The target is an RES family NAD+ phosphorylase from Acetobacteraceae: MDQVTGWQICREGQVELSGAKAQDGQRWNSPGRALVYLSEHPALAVLEARVHLDMPYAEVTHNHVLVRVALPADVEVVAAMPEDPRAIGDGWIAGGRSAVLSVPSMVLQQGRNLLLNPAHPRAQEVRIVAITPFRFDARLWGGCP

The starting design is a 71-residue minibinder: SGDSREEKLQELYELLNEYEEDFDALFDNAPQEEFNDFLNEMFAALAEAKTKEELREEFEALLEEYLEMIS

Structure prediction before any mutation:
Amino acid sequence: MDQVTGWQICREGQVELSGAKAQDGQRWNSPGRALVYLSEHPALAVLEARVHLDMPYAEVTHNHVLVRVALPADVEVVAAMPEDPRAIGDGWIAGGRSAVLSVPSMVLQQGRNLLLNPAHPRAQEVRIVAITPFRFDARLWGGCP
Amino acid sequence: SGDSREEKLQELYELLNEYEEDFDALFDNAPQEEFNDFLNEMFAALAEAKTKEELREEFEALLEEYLEMIS
């Protein structure tokens, strides 16, 4: 009711909600700003993780987990991809406007990523609901044309 | 020939939204290995289907199979 679900693929041992993994800066946050990147759907989380594995399948270390996260239903929506997503994300973090920002995915048209501001007062409501081992299938690397 | 990667991905997104309750039931009730197998089979279907119609058929069959397993 007062919750939405976010999903993330990450490596075993790297599960965290502090936003430390993003502190070097990503699409929606400058270096030095903590932010947690989640997806609205587990399939999207898998695709997002796949696109960041810039290596042949044979070199992939198979130690990933799928994480289900309960988030407060305190969500601001960015309807369309802005010209400067980093500036938008930085401003939203600094302004403390909502706990969660729903943003477009570059990976799956009409898909939404859910960004958690760990510094927001409602971030303390966030819980990890489940952590499930996940193994990428090789066909994600060399799908048939 | 067939549908483009983008067209198939769009269809997959529509399927995930259309069957959201079934997908949630599968996540909540399947053993974790079986759920992960479902996700990987879904991506295999995405890669192997030539058209969005074929993808839909494969996805629906796959979902039914896994839901039956947990019912």

The binder's first two helices face a site with a hydrophobic middle, formed by target P42, A43, V46, L47 and L140. Around it lie target strands carrying W7, L66, R68 and T132, and loops that include L108 to G111 and F134 to R139.

Every structure and binding outcome described here is computed, not measured. Each variant is compared with the parent, the best design up to that point.

## Variant 1: N40->I and A47->L

In helix 2, binder N40 touches target F134 and D137 and hydrogen bonds to the backbone of R135 and D137. Binder A47 rests against target G143. The pair of edits is predicted to impair binding and is dropped. The variant cannot be placed reliably on the target. Isoleucine cannot make the amide's hydrogen bonds, and leucine may crowd its position, but the two effects cannot be separated here.

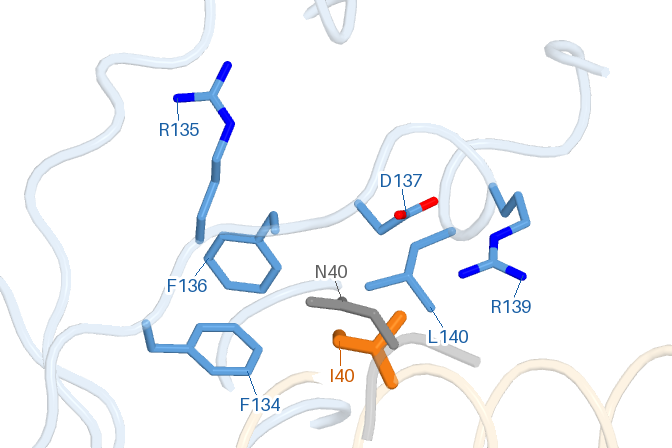
N40->I near target F134, R135 and D137, with the old side chain gray, the new one orange and target residues blue. Here and below, any dashes link polar atoms that lie close in one sampled model; some don't hold up in repeat predictions, and the text doesn't count them.

## Variant 2: L12->F and F43->V

Binder L12, in helix 1, has no consistent target contact, while F43, in helix 2, lies against target A43, V46, L47 and L140. This variant is a far better predicted binder and becomes the parent.

The new F12 reaches target A43, L47 and L108, and V43 keeps V46, L47 and L140. Binder L16 and L39 also gain contact with target A43, although Y13 loses a hydrogen bond to target E40. Moving the aromatic bulk between helices may let both settle more closely, but the credit belongs to the pair.

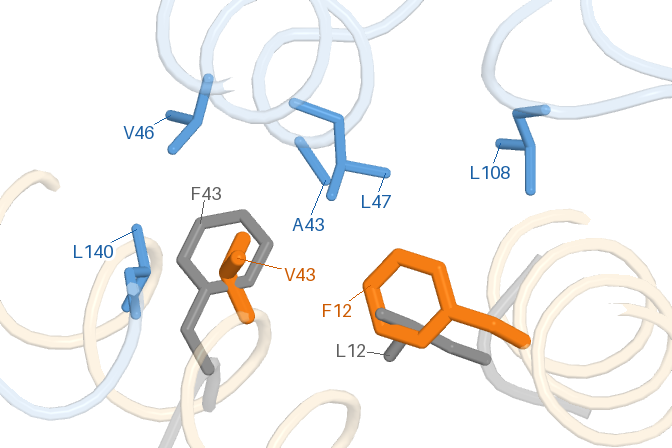
L12->F and F43->V beside target A43, V46, L47, L108 and L140.

## Variant 3: F12->W and N36->F

Binder F12 contacts target A43, L47 and L108. In helix 2, N36 touches target F134 and hydrogen bonds to the backbone of P133. Together the edits are predicted to be strongly deleterious, and neither is kept. No dependable bound structure emerges. Both side chains grow, so crowding at either position is plausible.

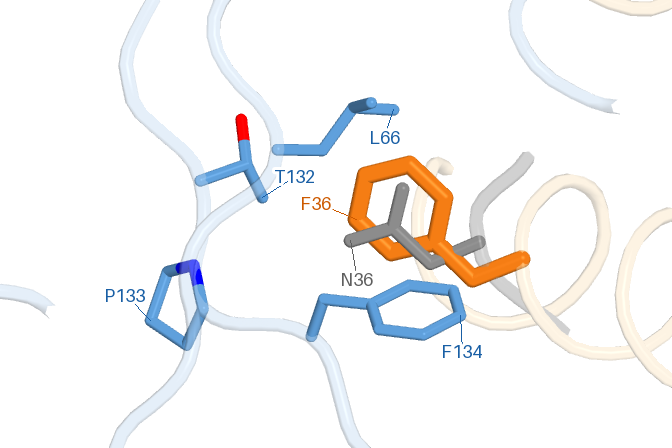
N36->F near target L66, T132, P133 and F134.

## Variant 4: V43->Q

Binder V43 sits among target V46, L47 and L140. With glutamine there, the design is far inferior by the score, so valine stays. Q43 keeps those neighbors and even adds a hydrogen bond to the backbone of target A43. One such bond probably cannot repay the cost of stripping water from an amide in hydrophobic surroundings.

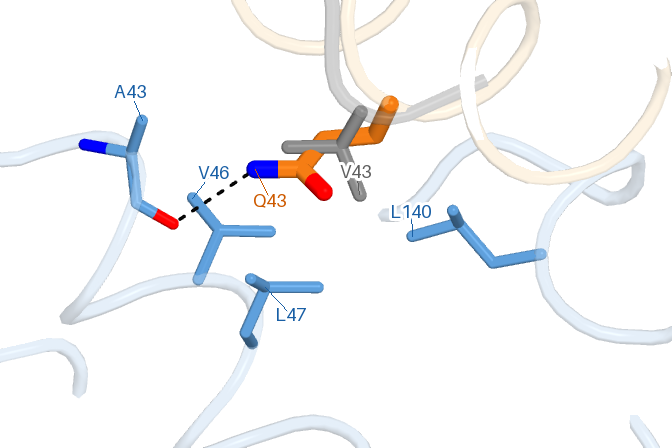
V43->Q among target A43, V46, L47 and L140.

## Variant 5: N36->G

This edit removes the binder side chain that meets target F134 and the P133 backbone. It is predicted to improve binding and is carried forward. G36 only grazes target F134, so new contacts do not explain the gain. Extra room beside the target loop may help, even though glycine usually makes a helix less stable.

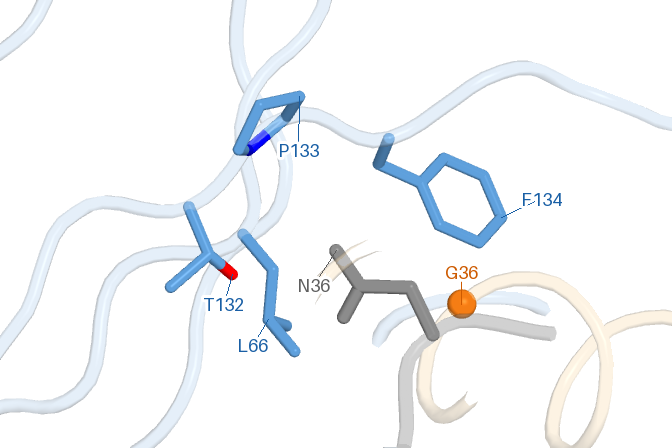
N36->G near target T132, P133 and F134.

## Variant 6: E41->A

Binder E41, in helix 2, forms a salt bridge with target R139. Its replacement is predicted to be neutral, and the parent stands. A41 scarcely reaches R139, and binder F12 loses contact with target L108. The bridge apparently adds little, as is common for ion pairs that compete with water.

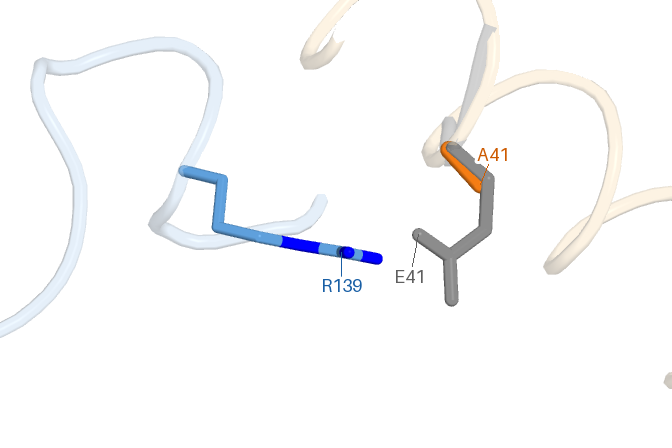
E41->A beside target R139.

## Variant 7: L39->E and V43->I

Binder L39, in helix 2, covers target P42, A43 and V46, next to where V43 meets V46, L47 and L140. The result is a much poorer predicted binder, which is discarded. Its position on the target is uncertain. A carboxylate facing nonpolar residues is the likelier culprit, though the larger isoleucine may contribute.

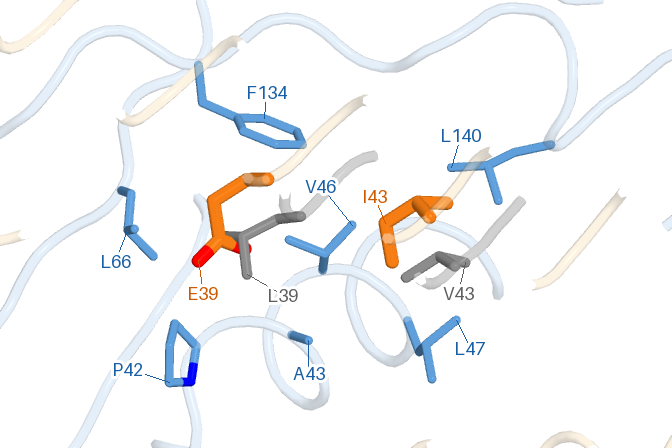
L39->E and V43->I near target P42, A43, V46, L47 and L140.

## Variant 8: A44->V and E48->R

Further along helix 2, binder A44 touches target R139, while E48 now makes only marginal contact with it. The variant is superior by the score, and both edits enter the parent. V44 retains R139 and adds target L140, extending the hydrophobic contact. R48 puts a positive charge near R139, which would normally be unfavorable. Valine therefore offers the easier explanation, but neither edit is tested alone.

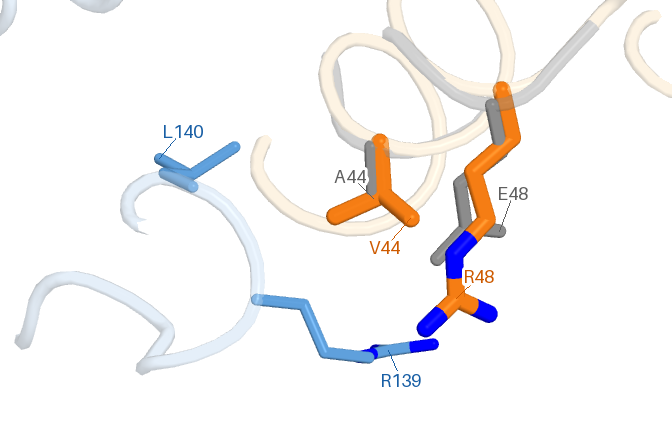
A44->V and E48->R beside target R139 and L140.

## Variant 9: L9->P and F27->I

In helix 1, binder L9 contacts target L108, and F27 spans target W7, R68 and A130. These edits are predicted to be deleterious and are left behind. P9 merely brushes target L108 and Q109, and I27 keeps only W7. Binder Q10, Y13 and L16 also lose interactions. Proline may distort the helix, and isoleucine probably covers the target strands less well than a flat ring.

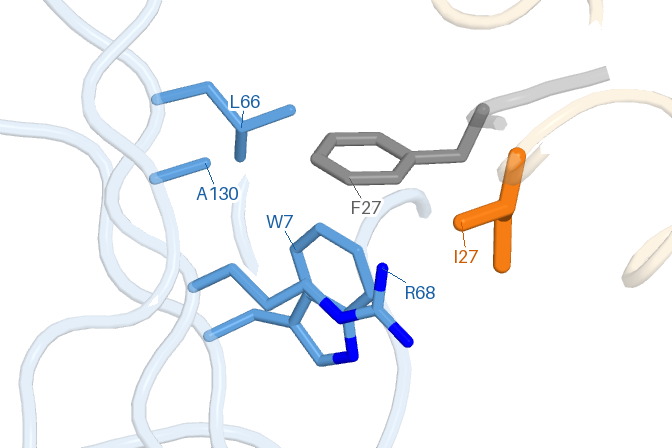
F27->I near target W7, L66, R68 and A130.

## Variant 10: E41->D

This edit shortens the binder acid that pairs with target R139. Predicted binding is essentially unchanged, so E41 remains. D41 preserves the salt bridge but lies near the like charge of target D137. With alanine also tolerated, this position seems to depend little on a precise ion pair.

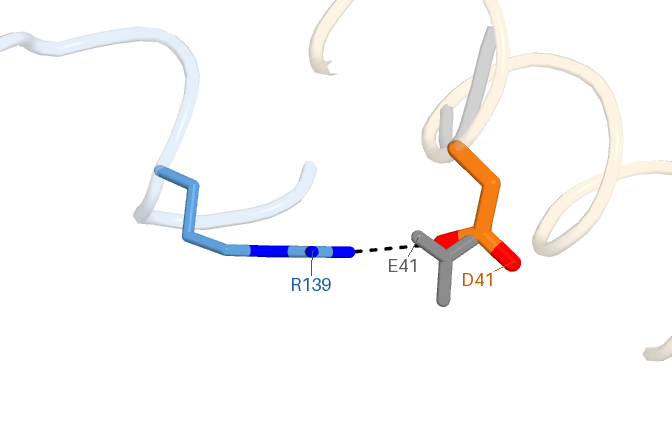
E41->D beside target R139.

## Variant 11: F23->S

Binder F23, in helix 1, leans on target H41. Serine is predicted to impair binding severely and is rejected. S23 has no lasting target contact, and changes appear elsewhere, including a hydrogen bond from binder D24 to target T5. The loss is large for so modest a contact, suggesting that the ring also supports the arrangement of the binder's helices.

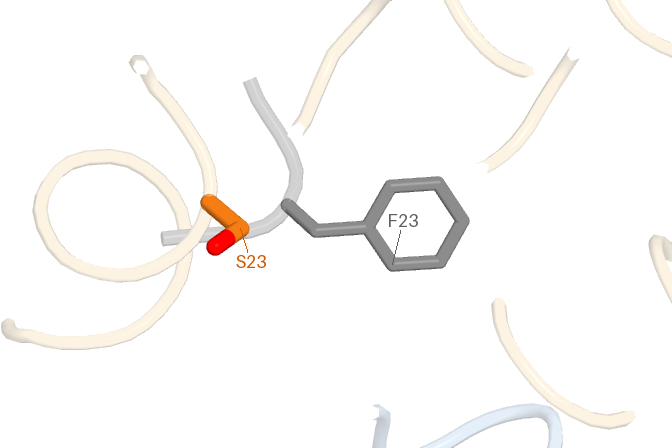
F23->S, with the parent binder superimposed on the variant's pose.

## Variant 12: G36->N and E68->A

Binder G36 lies just within reach of target F134, and E68, in helix 3, makes no regular target contact. The score rates this variant about level with the parent, which is retained. N36 touches target F134 and hydrogen bonds to the R135 backbone, while binder Q32 and F35 lose target P133 and P42, respectively. Glycine's earlier advantage may thus depend on context, or the second edit may mask it.

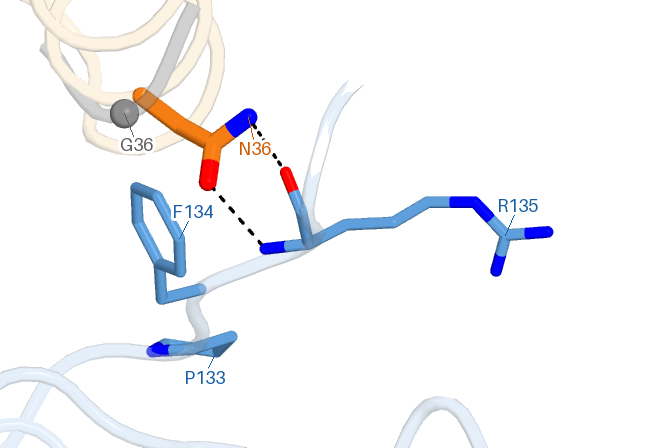
G36->N near target P133, F134 and R135.

## Variant 13: L9->A and Q32->A

Binder L9 meets target L108, and Q32, in helix 2, meets T132 and P133. Trimming both is predicted to be neutral and is not adopted. A9 hardly contacts L108, and A32 keeps only T132. These peripheral side chains seem to contribute little, so the loss in variant 9 probably involves more than removing leucine.

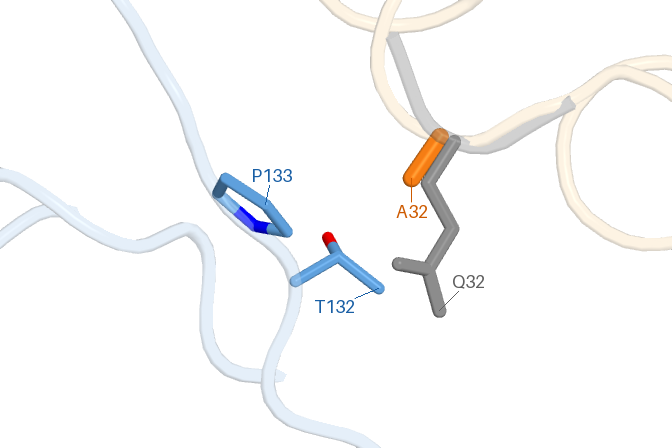
Q32->A beside target T132 and P133.

## Variant 14: Q10->E and Y13->F

In helix 1, binder Q10 hydrogen bonds to target Q110. Y13 bonds to that residue's backbone and lies against L108, Q110 and G111. The edited design is a poorer predicted binder, and the parent is kept. E10 and F13 preserve the packing, but both hydrogen bonds vanish. This target loop seems to favor polar partners, though the individual costs are unknown.

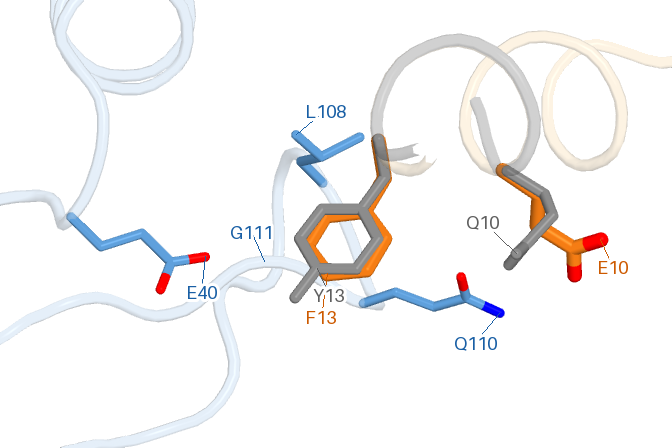
Q10->E and Y13->F near target E40, L108, Q110 and G111.

## Variant 15: F12->H and E41->R

In the current parent, binder F12 bridges target A43 and L108, and E41 pairs with target R139. The combination is far inferior by the score and goes no further. H12 makes no persistent contact, R41 faces a like charge, and helix 1 rearranges its hydrogen bonds. Losing the hydrophobic ring is a likely cause. Repulsion may add to it, since reversing a charge is harsher than removing one.

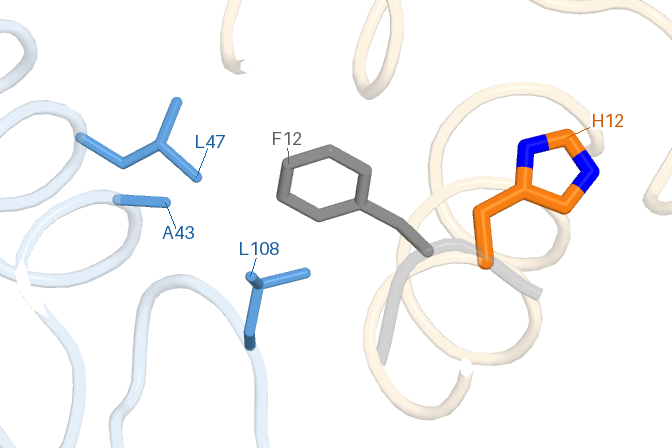
F12->H near target A43, L47 and L108.

## Variant 16: N40->I

Binder N40 now contacts target F134, F136 and D137 and still hydrogen bonds to the backbone of R135 and D137. On its own, this edit is predicted to be highly deleterious, so asparagine stays. I40 touches target F134, D137 and L140 but makes neither bond. It probably covers polar backbone groups without satisfying them, which could also explain variant 1.

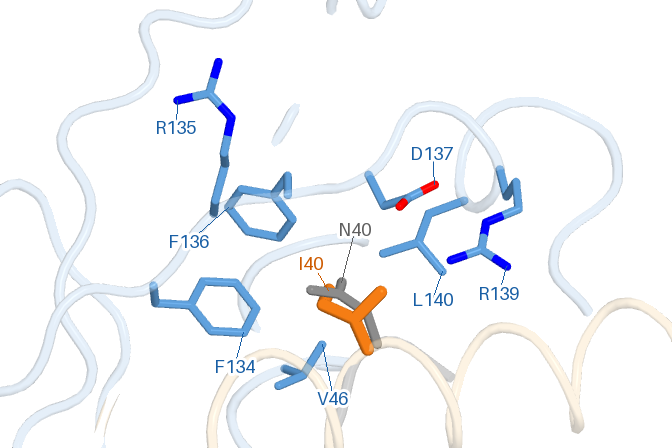
N40->I beside target F134, R135, F136, D137 and L140.

## Variant 17: L39->I and R48->P

Binder L39 rests on target P42, A43 and V46, and R48 lies near target R139. Binding is predicted to be greatly impaired, and both edits are dropped. I39 loses target A43, P48 makes no stable contact, and binder L46 parts from target L47. Proline may disrupt the end of helix 2, while isoleucine's branching may fit less well than leucine's.

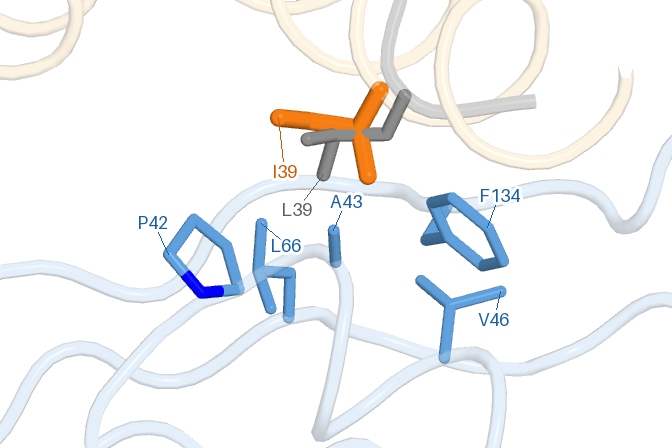
L39->I near target P42, A43 and V46.

## Variant 18: Y13->R and V43->W

Binder Y13 lies along target L108, Q110 and G111, and V43 contacts V46, L47 and L140. This is a far poorer predicted binder, so the parent is unchanged. R13 retains only Q110, without the backbone hydrogen bond. W43 contacts and hydrogen bonds to target A43 but gives up L140, while binder F12 loses target A43 and V44 loses L140. Tryptophan may push its neighbors off the patch, compounding the loss of tyrosine.

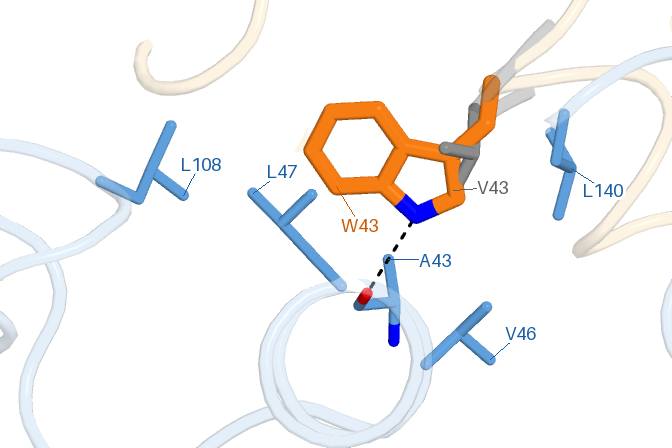
V43->W among target A43, V46, L47, L108 and L140.

## What the target favors

The best design is variant 8, carrying L12->F, N36->G, F43->V, A44->V and E48->R: SGDSREEKLQEFYELLNEYEEDFDALFDNAPQEEFGDFLNEMVVALARAKTKEELREEFEALLEEYLEMIS

It is a far better predicted binder than the starting design, with a confidently modelled interface.

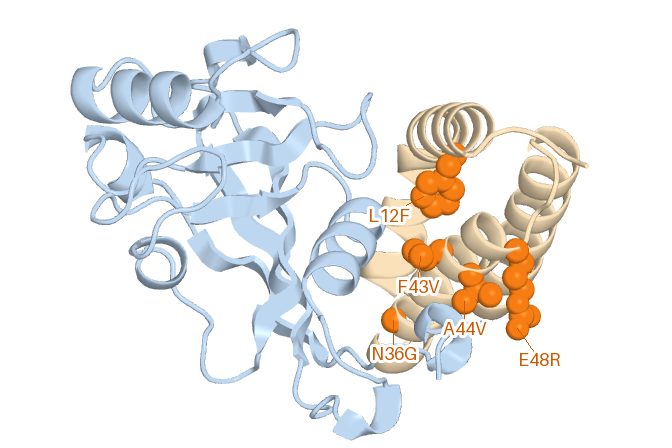
The final complex, with the target pale blue, the binder pale orange and the side chains that differ from the start as orange spheres.

The predictions favor a closely fitted hydrophobic center: binder F12, L39, V43 and V44 covering target P42, A43, V46, L47, L108 and L140. Phenylalanine at 12 works together with a small nonpolar residue at 43. Binder F23 should keep its ring beside target H41, and, on less direct evidence, so should F27 beside target W7 and R68.

The target loops call for hydrogen bonding. Binder N40, which binds the backbone of target R135 and D137, has the clearest support, while Q10 and Y13 at target Q110 are supported as a pair. Binder position 36 suits glycine, with asparagine tolerated. Positions 9 and 32 accept alanine, and the salt bridge from E41 appears dispensable.

The predictions argue against a polar residue at binder position 43, serine at 23 and isoleucine at 40. Combined edits also suggest avoiding polar or charged groups at 12 and 39, tryptophan in the hydrophobic center, and proline in the binding helices.